The target is the TLP18.3, Psb32 and MOLO-1 founding protein of phosphatase, from Actinoplanes.

Target sequence: MTVGDVTPLEQPVDSPFSTRQLLRLDEALRVADRVTGLNFSIYLGPLEDPSRESAEKLHAQTRDPRRAVLIAVSPEQRKLEIITGSDARKRISDRDAKLAGLSMAASFGGGDLAGGLMIGIDQLASHAGRA

Starting minibinder sequence: MVIINGIEVEIEDEEYYTLIKAKGKAEKGKEAEEIMYKYMKKARRFILYVFEKDGNVHIYLYPFKNR

Predicted complex (target, then binder):
Amino acid sequence: MTVGDVTPLEQPVDSPFSTRQLLRLDEALRVADRVTGLNFSIYLGPLEDPSRESAEKLHAQTRDPRRAVLIAVSPEQRKLEIITGSDARKRISDRDAKLAGLSMAASFGGGDLAGGLMIGIDQLASHAGRA
Amino acid sequence: MVIINGIEVEIEDEEYYTLIKAKGKAEKGKEAEEIMYKYMKKARRFILYVFEKDGNVHIYLYPFKNR
Repeated sequence: MTVGDVTPLEQPVDSPFSTRQLLRLDEALRVADRVTGLNFSIYLGPLEDPSRESAEKLHAQTRDPRRAVLIAVSPEQRKLEIITGSDARKRISDRDAKLAGLSMAASFGGGDLAGGLMIGIDQLASHAGRA
Repeated sequence: MVIINGIEVEIEDEEYYTLIKAKGKAEKGKEAEEIMYKYMKKARRFILYVFEKDGNVHIYLYPFKNR
């Protein structure tokens, strides 16, 4: 294991993720991007009502919205939104996103936020297929 | 105030992890959103974690350096 090329992540006091979980999530996003040619990102935090519009506003502010897939989760509000840009939507249908969302919500309800997100990223990337 | 990985910081860089500073408590996170948007536009992908504690908005942004 090589040390010194990347500073280890430190967690906030009340973080829902361990450092290892954050590294695994980052890798899952990176692999999904590489395979699909899309840009997968996670927002974890409050969402203004209506949450769909709030998540769409976040998505619009990403670097390349057309290829962006944003998973927006508010655990406290029990909200989950999956926003796909115009190009991403050609690869991941609204139905596919809903199915992935249901899978993630089931894991969140069981107390496994990180595991649910990794499952969701994998399912969304699988639906998108290879670039 | 932005607290990143337990440290209050203000930076602007292209390092592997981008740290963000938000000044003061924003009403419903508006000021924090503006700071988030600035850095979200720089990263191809990210994990962004936002919460309020002790009157401050805490923003944890794990951007992937321009990839």

All structures and binding changes described here are computed predictions, not measurements.

## Design 1

E33->D/Y60->F/Y62->L gives a large regression in predicted binding from the starting design, which remains the current lead. Binder Y60 and Y62 originally rest against target P12 and L22, respectively, while binder E33 has no stable contact. The variant cannot be placed reliably on the target, so contacts do not reveal which mutation is responsible.

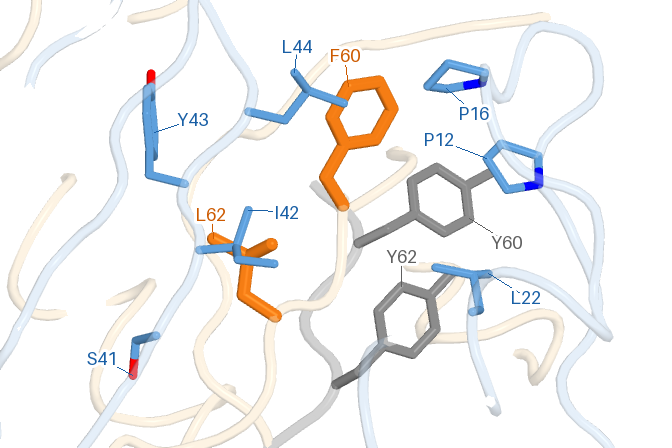
Y60->F/Y62->L overlaid on the earlier pose, with old side chains gray, new ones orange and target residues, including P12 and L22, blue. Each close-up shows one of several predicted models, with close polar atoms joined by dashes; the description keeps to bonds found in a majority of the models.

## Design 2

With the current lead as the baseline, K41->R/L48->A/Y60->F raises predicted affinity. In the binder's helix, R41 retains the hydrogen bond to target Q61. Binder A48 preserves the backbone pairing with target strand residues I42 and L44, and F60 still meets target P12. Elsewhere, binder R67 gains a salt bridge to target D26, which may contribute, although no mutation is isolated. All three are carried forward.

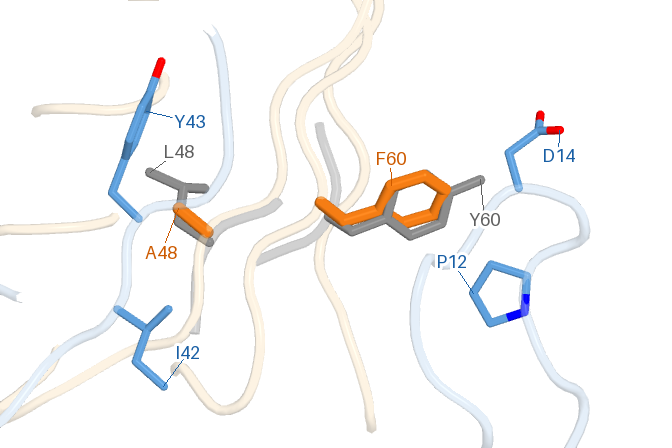
L48->A/Y60->F beside target P12, D14, I42 and Y43.

## Design 3

R41->K/R45->L merits a look because it is predicted to impair binding severely. In the current lead, binder loop residue R45 lies along target L29 and R30 and forms a salt bridge with D33, which leucine cannot make. No dependable pose emerges. Since K41 was compatible with the starting interface, R45->L is the likelier cause.

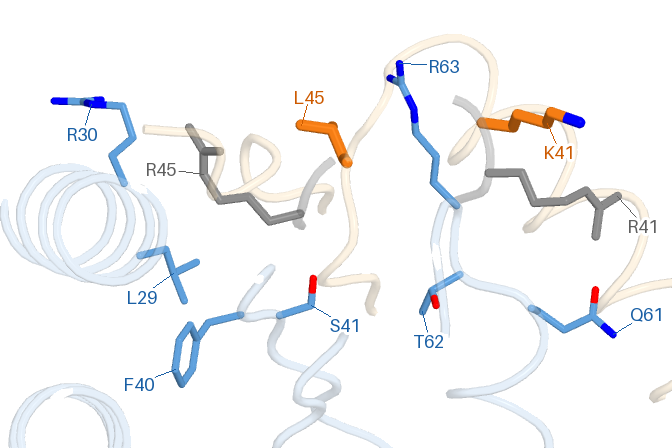
R41->K/R45->L superimposed on the earlier pose, near target L29, R30 and Q61.

## Design 4

Consider K53->H/Y62->F. Relative to the current lead, modelled affinity is sharply lowered. Binder H53 loses the lysine's salt bridge to target D14, while F62 keeps target L22 and adds L23. The binder shifts, breaking its R67 bridge to target D26 and bringing its E33 near target E48. Poorer charge pairing plausibly outweighs the added nonpolar contact.

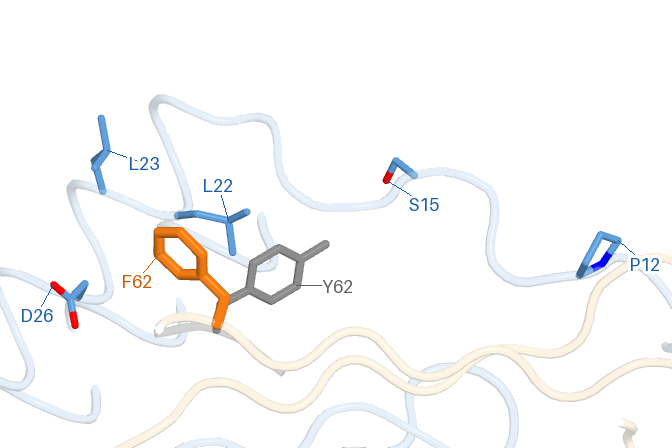
Y62->F with target L22, L23 and D26.

## Design 5

Relative to the current lead, R45->Q/I47->W makes a much poorer predicted binder, with no reliable placement. Binder strand residue I47 had occupied a hydrophobic patch formed by target L22, L25, L29 and I42. Tryptophan may be too bulky there, but glutamine simultaneously removes the charge facing target D33.

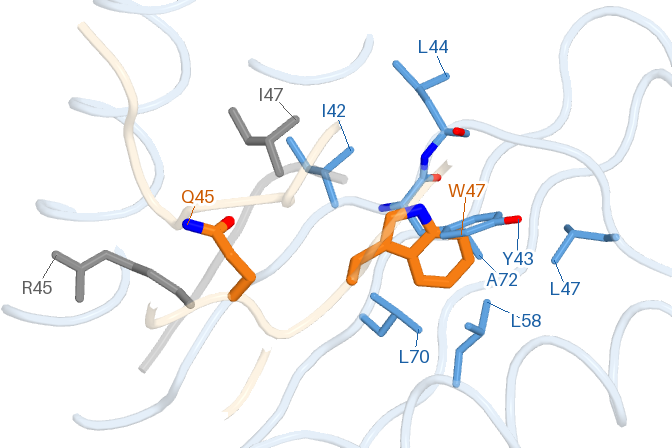
R45->Q/I47->W overlaid on the earlier pose, with target I42, Y43, L44 and L70.

## Design 6

R45->N/F46->I produces a steep regression in computed binding. In the current lead, binder F46 hydrogen-bonds through its backbone to target S41 and I42 and sits against T62 and L70. Losing the ring together with the neighboring positive charge may destabilize this end of the paired strand, though the variant's pose is too uncertain to tell.

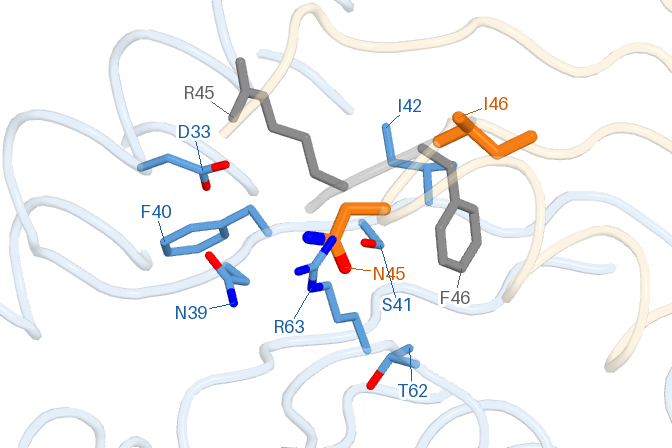
R45->N/F46->I near target D33, S41, I42 and T62.

## Design 7

Against the current lead, F46->Y/K53->M greatly lowers expected affinity and leaves the binding mode unresolved. Tyrosine adds a hydroxyl to the ring that faced target T62 and L70, and neutral methionine cannot form the salt bridge to target D14. Both ends of the binder strand change, so their effects cannot be separated.

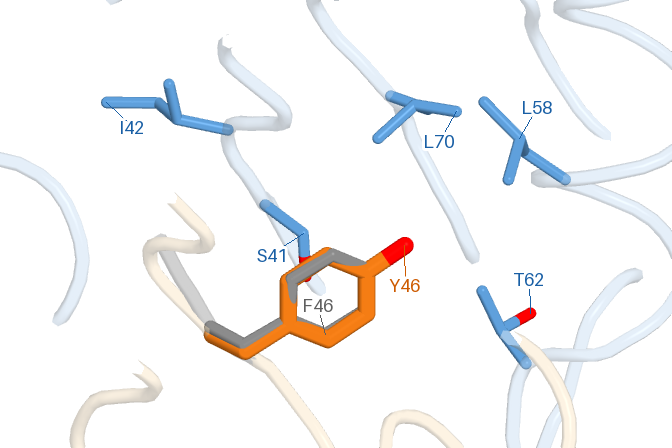
F46->Y with target S41, T62 and L70.

## Design 8

R45->Q/K53->H/F60->L is of interest because it strongly impairs modelled binding. The mutations replace the binder's charged partners for target D33 and D14, along with the ring against target P12. Their combined loss may be too much for this lead, but no trustworthy pose is available to confirm it.

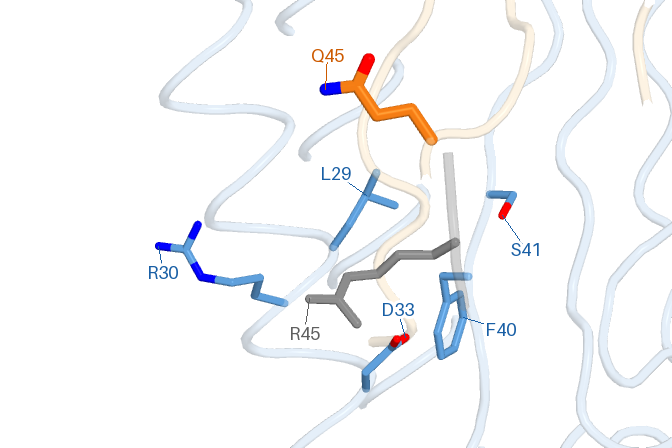
R45->Q superimposed on the earlier pose, beside target L29, R30 and D33.

## Design 9

Consider R41->D/A48->I. Predicted affinity falls far below that of the current lead, and the binder's position becomes uncertain. Aspartate may be too short to reach target Q61 as arginine did. Isoleucine adds a branch close to the backbone that pairs with target I42 and L44; size alone is an unlikely problem, since leucine fits there in the starting design.

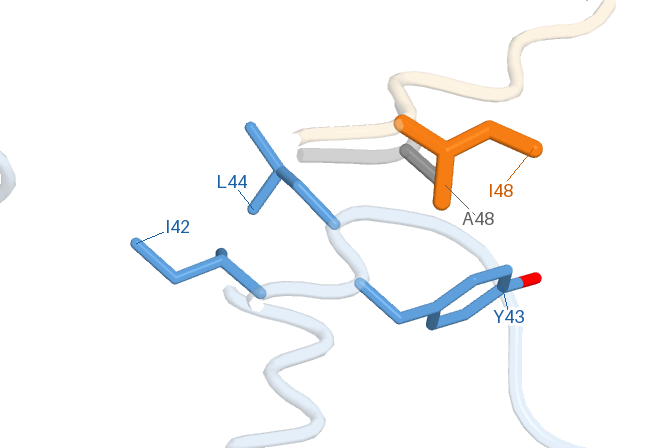
A48->I alongside target I42, Y43 and L44.

## Design 10

Compared with the current lead, Y17->N/R41->P yields a far weaker predicted binder without a well-defined pose. Binder Y17 has no persistent contact in this lead, whereas R41 hydrogen-bonds to target Q61. Proline lacks that donor and may distort the binder's helix, although a contribution from N17 cannot be excluded.

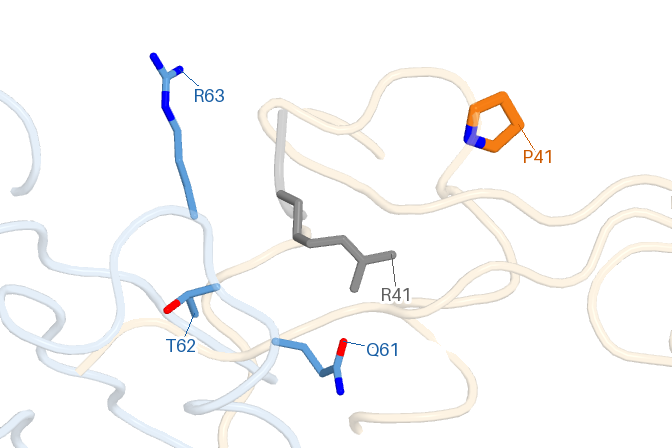
R41->P overlaid on the earlier pose, near target Q61, T62 and R63.

## Design 11

Y17->Q/F46->Y/F51->W registers as a major regression in predicted binding. Besides altering a binder loop, it enlarges two strand residues: F46, next to target T62 and L70, and F51, next to target D14. Crowding is conceivable, but the modelled complex is too uncertain to explain the result.

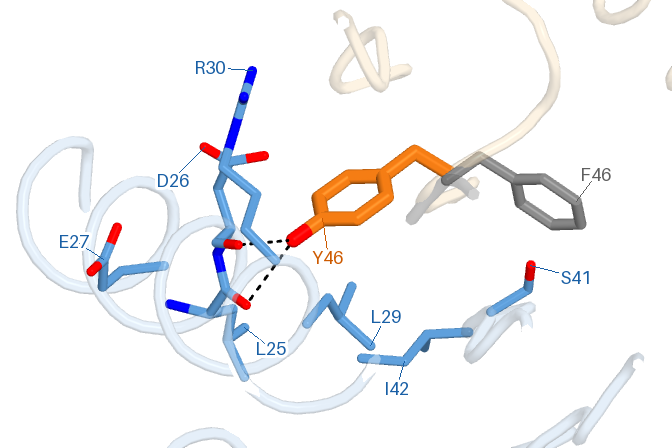
F46->Y with target L25, D26, L29 and I42.

## Design 12

Taking the current lead as the baseline, R44->M/I47->V lowers computed affinity substantially. Binder M44 removes a positive charge near target R63 but only grazes the surface. The shorter V47 keeps target I42 while losing L22, L25 and L29. Reduced hydrophobic contact may matter in this background, though the methionine could share responsibility.

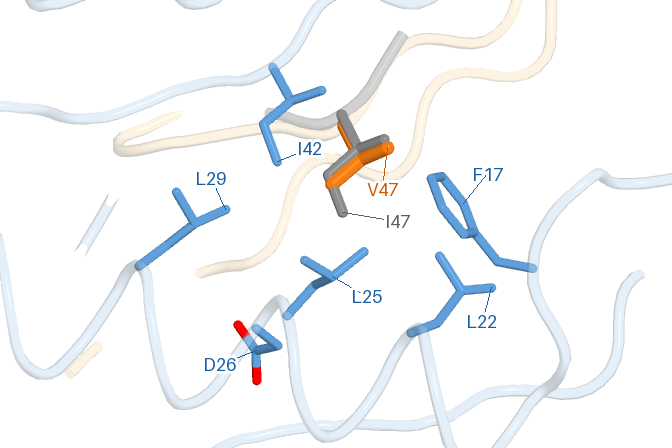
I47->V amid target L22, L25, L29 and I42.

## Design 13

E15->P/Y17->I deserves attention because it is predicted to improve binding greatly. Binder I17 now lies against target helix residue L23, where tyrosine made no lasting contact. Binder P15, like the glutamate before it, has no regular partner but may stiffen the loop. Nonpolar contact and loop restraint could both contribute, and the gain comes despite binder F60 leaving target P12. Both mutations are carried forward.

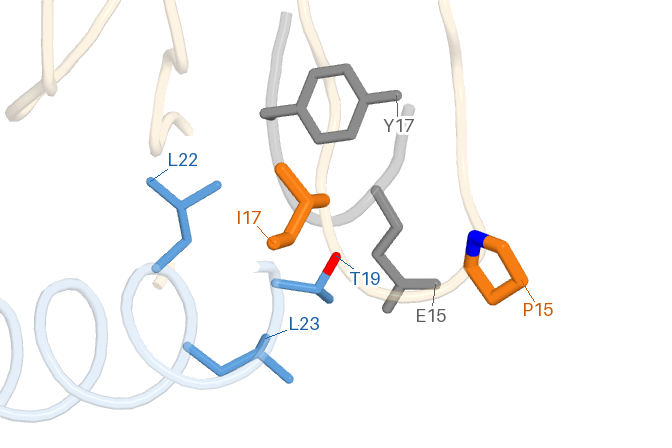
E15->P/Y17->I near target T19, L22 and L23, with the old binder overlaid on the new pose.

## Design 14

Consider V2->E/Y37->A/A48->L. Expected affinity is neither appreciably raised nor lowered, and the current lead is retained. Binder position 2 has no consistent contact in either form, and A37 only brushes target Q61, against which the tyrosine rested. Binder L48 keeps the backbone bonds to target I42 and L44, suggesting that this pairing accepts either alanine or leucine.

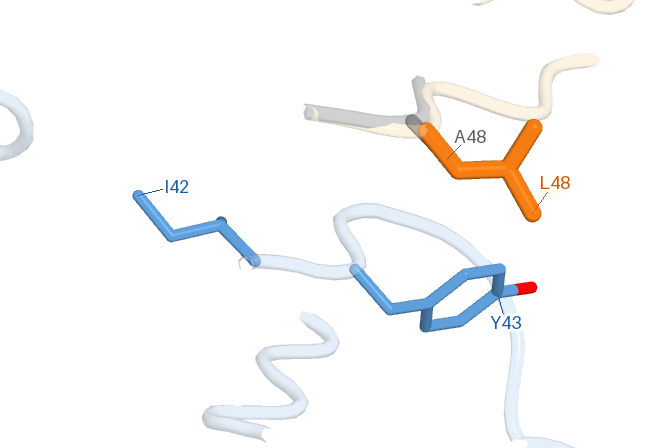
A48->L beside target I42 and Y43.

## Design 15

Relative to the current lead, I17->F/R44->K/F46->Y makes a roughly equivalent predicted binder and is not adopted. Binder F17 reaches target L22 as well as L23, K44 remains peripheral, and Y46 preserves the phenylalanine's contacts while leaning on target I42. Tyrosine is therefore tolerated here, so the losses in designs 7 and 11 may reflect their other mutations or the earlier background.

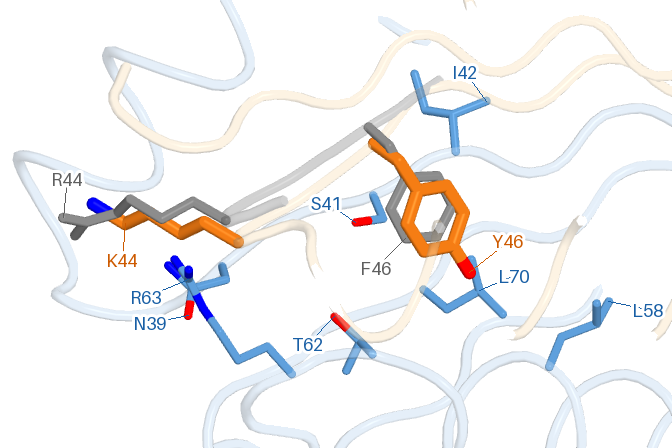
R44->K/F46->Y with target N39, I42, T62, R63 and L70.

## Design 16

R45->Q/Y49->R/F64->L brings essentially no change in modelled binding, and the current lead stands. Binder Q45 trades salt bridges with target D26 and D33 for hydrogen bonds to the target backbone at L29 and F40. Binder R44 takes over target D33, possibly compensating.

Binder R49 keeps target P16 and L44 but loses S15, while L64 extends from target D26 to L29 and R30. The bridge from binder K53 to target D14 also disappears, suggesting that it is dispensable here.

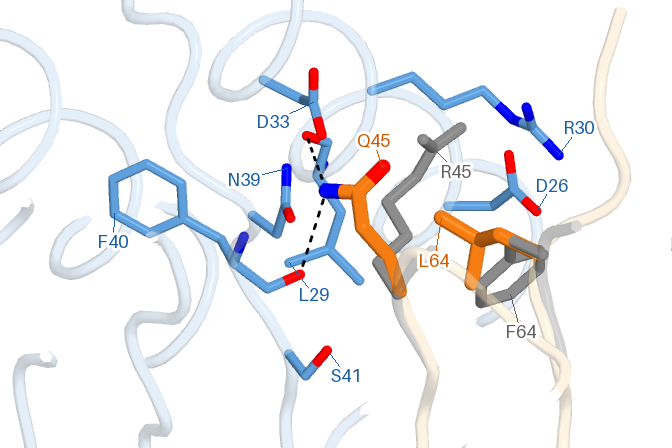
R45->Q/F64->L near target D26, L29, R30, D33 and F40.

## Design 17

With the current lead as the reference, F46->N/A48->L keeps predicted affinity near baseline and is not carried forward. Binder N46 gives up the ring's contacts with target T62 and L70, yet both mutated positions retain their backbone hydrogen bonds. Intact strand pairing, perhaps helped by a new salt bridge from binder K30 to target E48, may cushion the loss.

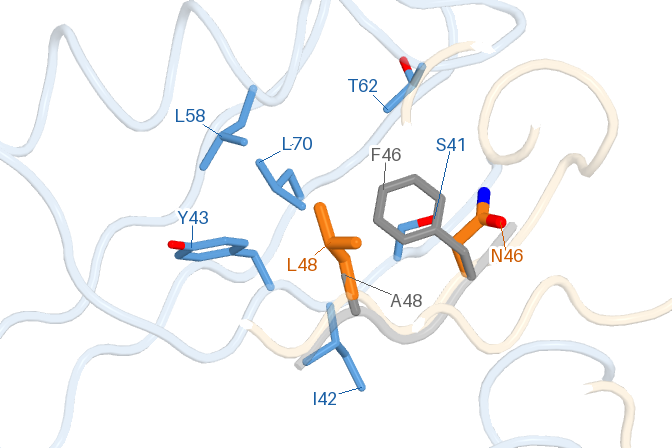
F46->N/A48->L alongside target S41, I42, Y43, T62 and L70.

## Design 18

R45->L/I47->A is worth examining because it scarcely moves computed binding, leaving the current lead in place. Binder L45 forfeits the salt bridges to target D26 and D33, and A47 withdraws from target L25 and L29, only skimming I42. Binder R44 again picks up target D33. The contacts do not fully explain this tolerance, but the binder loop carrying P15 and I17 may reduce dependence on these side chains.

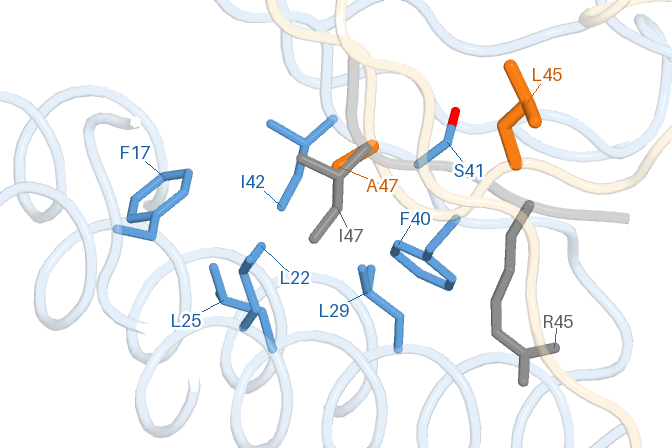
R45->L/I47->A with target L25, L29, F40 and I42.

## Design 19

Consider E12->I/F60->Y. Relative to the current lead, predicted affinity is raised, and both mutations are kept. Binder F60 touched only target D14, whereas the restored tyrosine spans P12, D14 and S15; its hydroxyl may suit this partly polar loop. Binder position 12 has no steady partner before or after, but binder E14 and L19 gain contacts with target L9 and P12, respectively. An indirect effect of I12 thus remains possible, particularly as the reverse mutation at position 60 accompanied the gain in design 2.

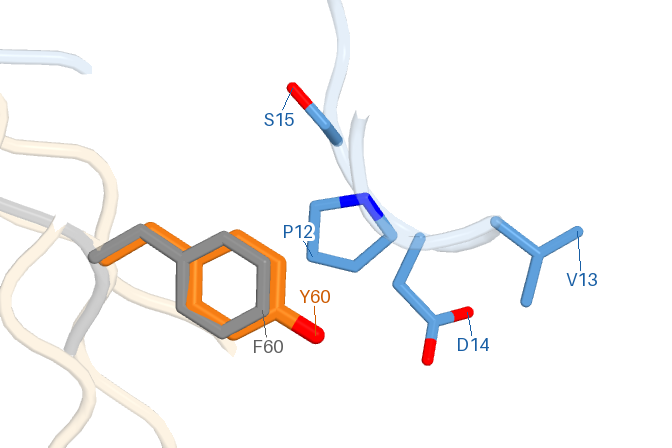
F60->Y beside target P12, V13, D14 and S15.

## Final design

Design 19 is the best overall, with far stronger predicted binding than the start. Its net mutations are E12->I/E15->P/Y17->I/K41->R/L48->A.

Final sequence: MVIINGIEVEIIDEPYITLIKAKGKAEKGKEAEEIMYKYMRKARRFIAYVFEKDGNVHIYLYPFKNR

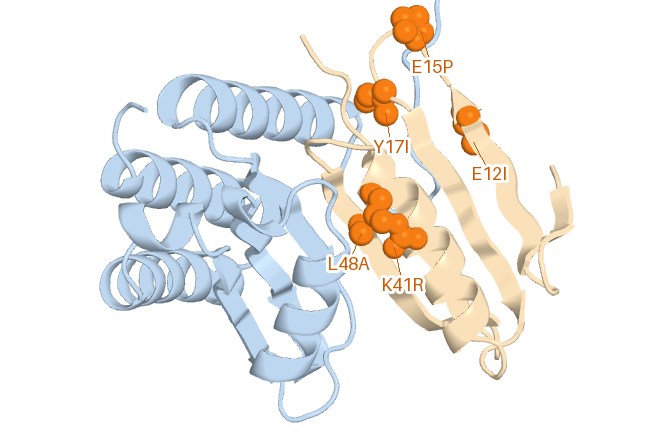
The final complex, with the target pale blue, the binder pale orange and side chains that differ from the start as orange spheres.

The predictions favor a binder strand whose positions 46, 48 and 50 pair through the backbone with target I42 and L44. Alanine or leucine serves at 48. Around this core, binder F46 covers target T62 and L70, I47 meets target F17 and L25, and Y49 rests on target P16. From the binder's helix, R41 offers a hydrogen bond to target Q61.

The largest predicted gain comes from proline at binder position 15 together with a hydrophobic residue at 17, facing target L22 and L23. Binder I12 with Y60 adds a further gain, with Y60 and Y62 lining the target loop from Q11 to S15. Positive side chains at binder positions 45, 53 and 67 complement target D33, D14 and D26, respectively, although each bridge can be lost in some later variant without a net cost.

The predictions argue against removing these charges while also disturbing nonpolar contacts, especially without P15 and I17 in the binder. Aspartate or proline at binder position 41, tryptophan at 47 or 51, isoleucine at 48 and replacements of Y62 are also best avoided, with the caveat that each appears only alongside other mutations.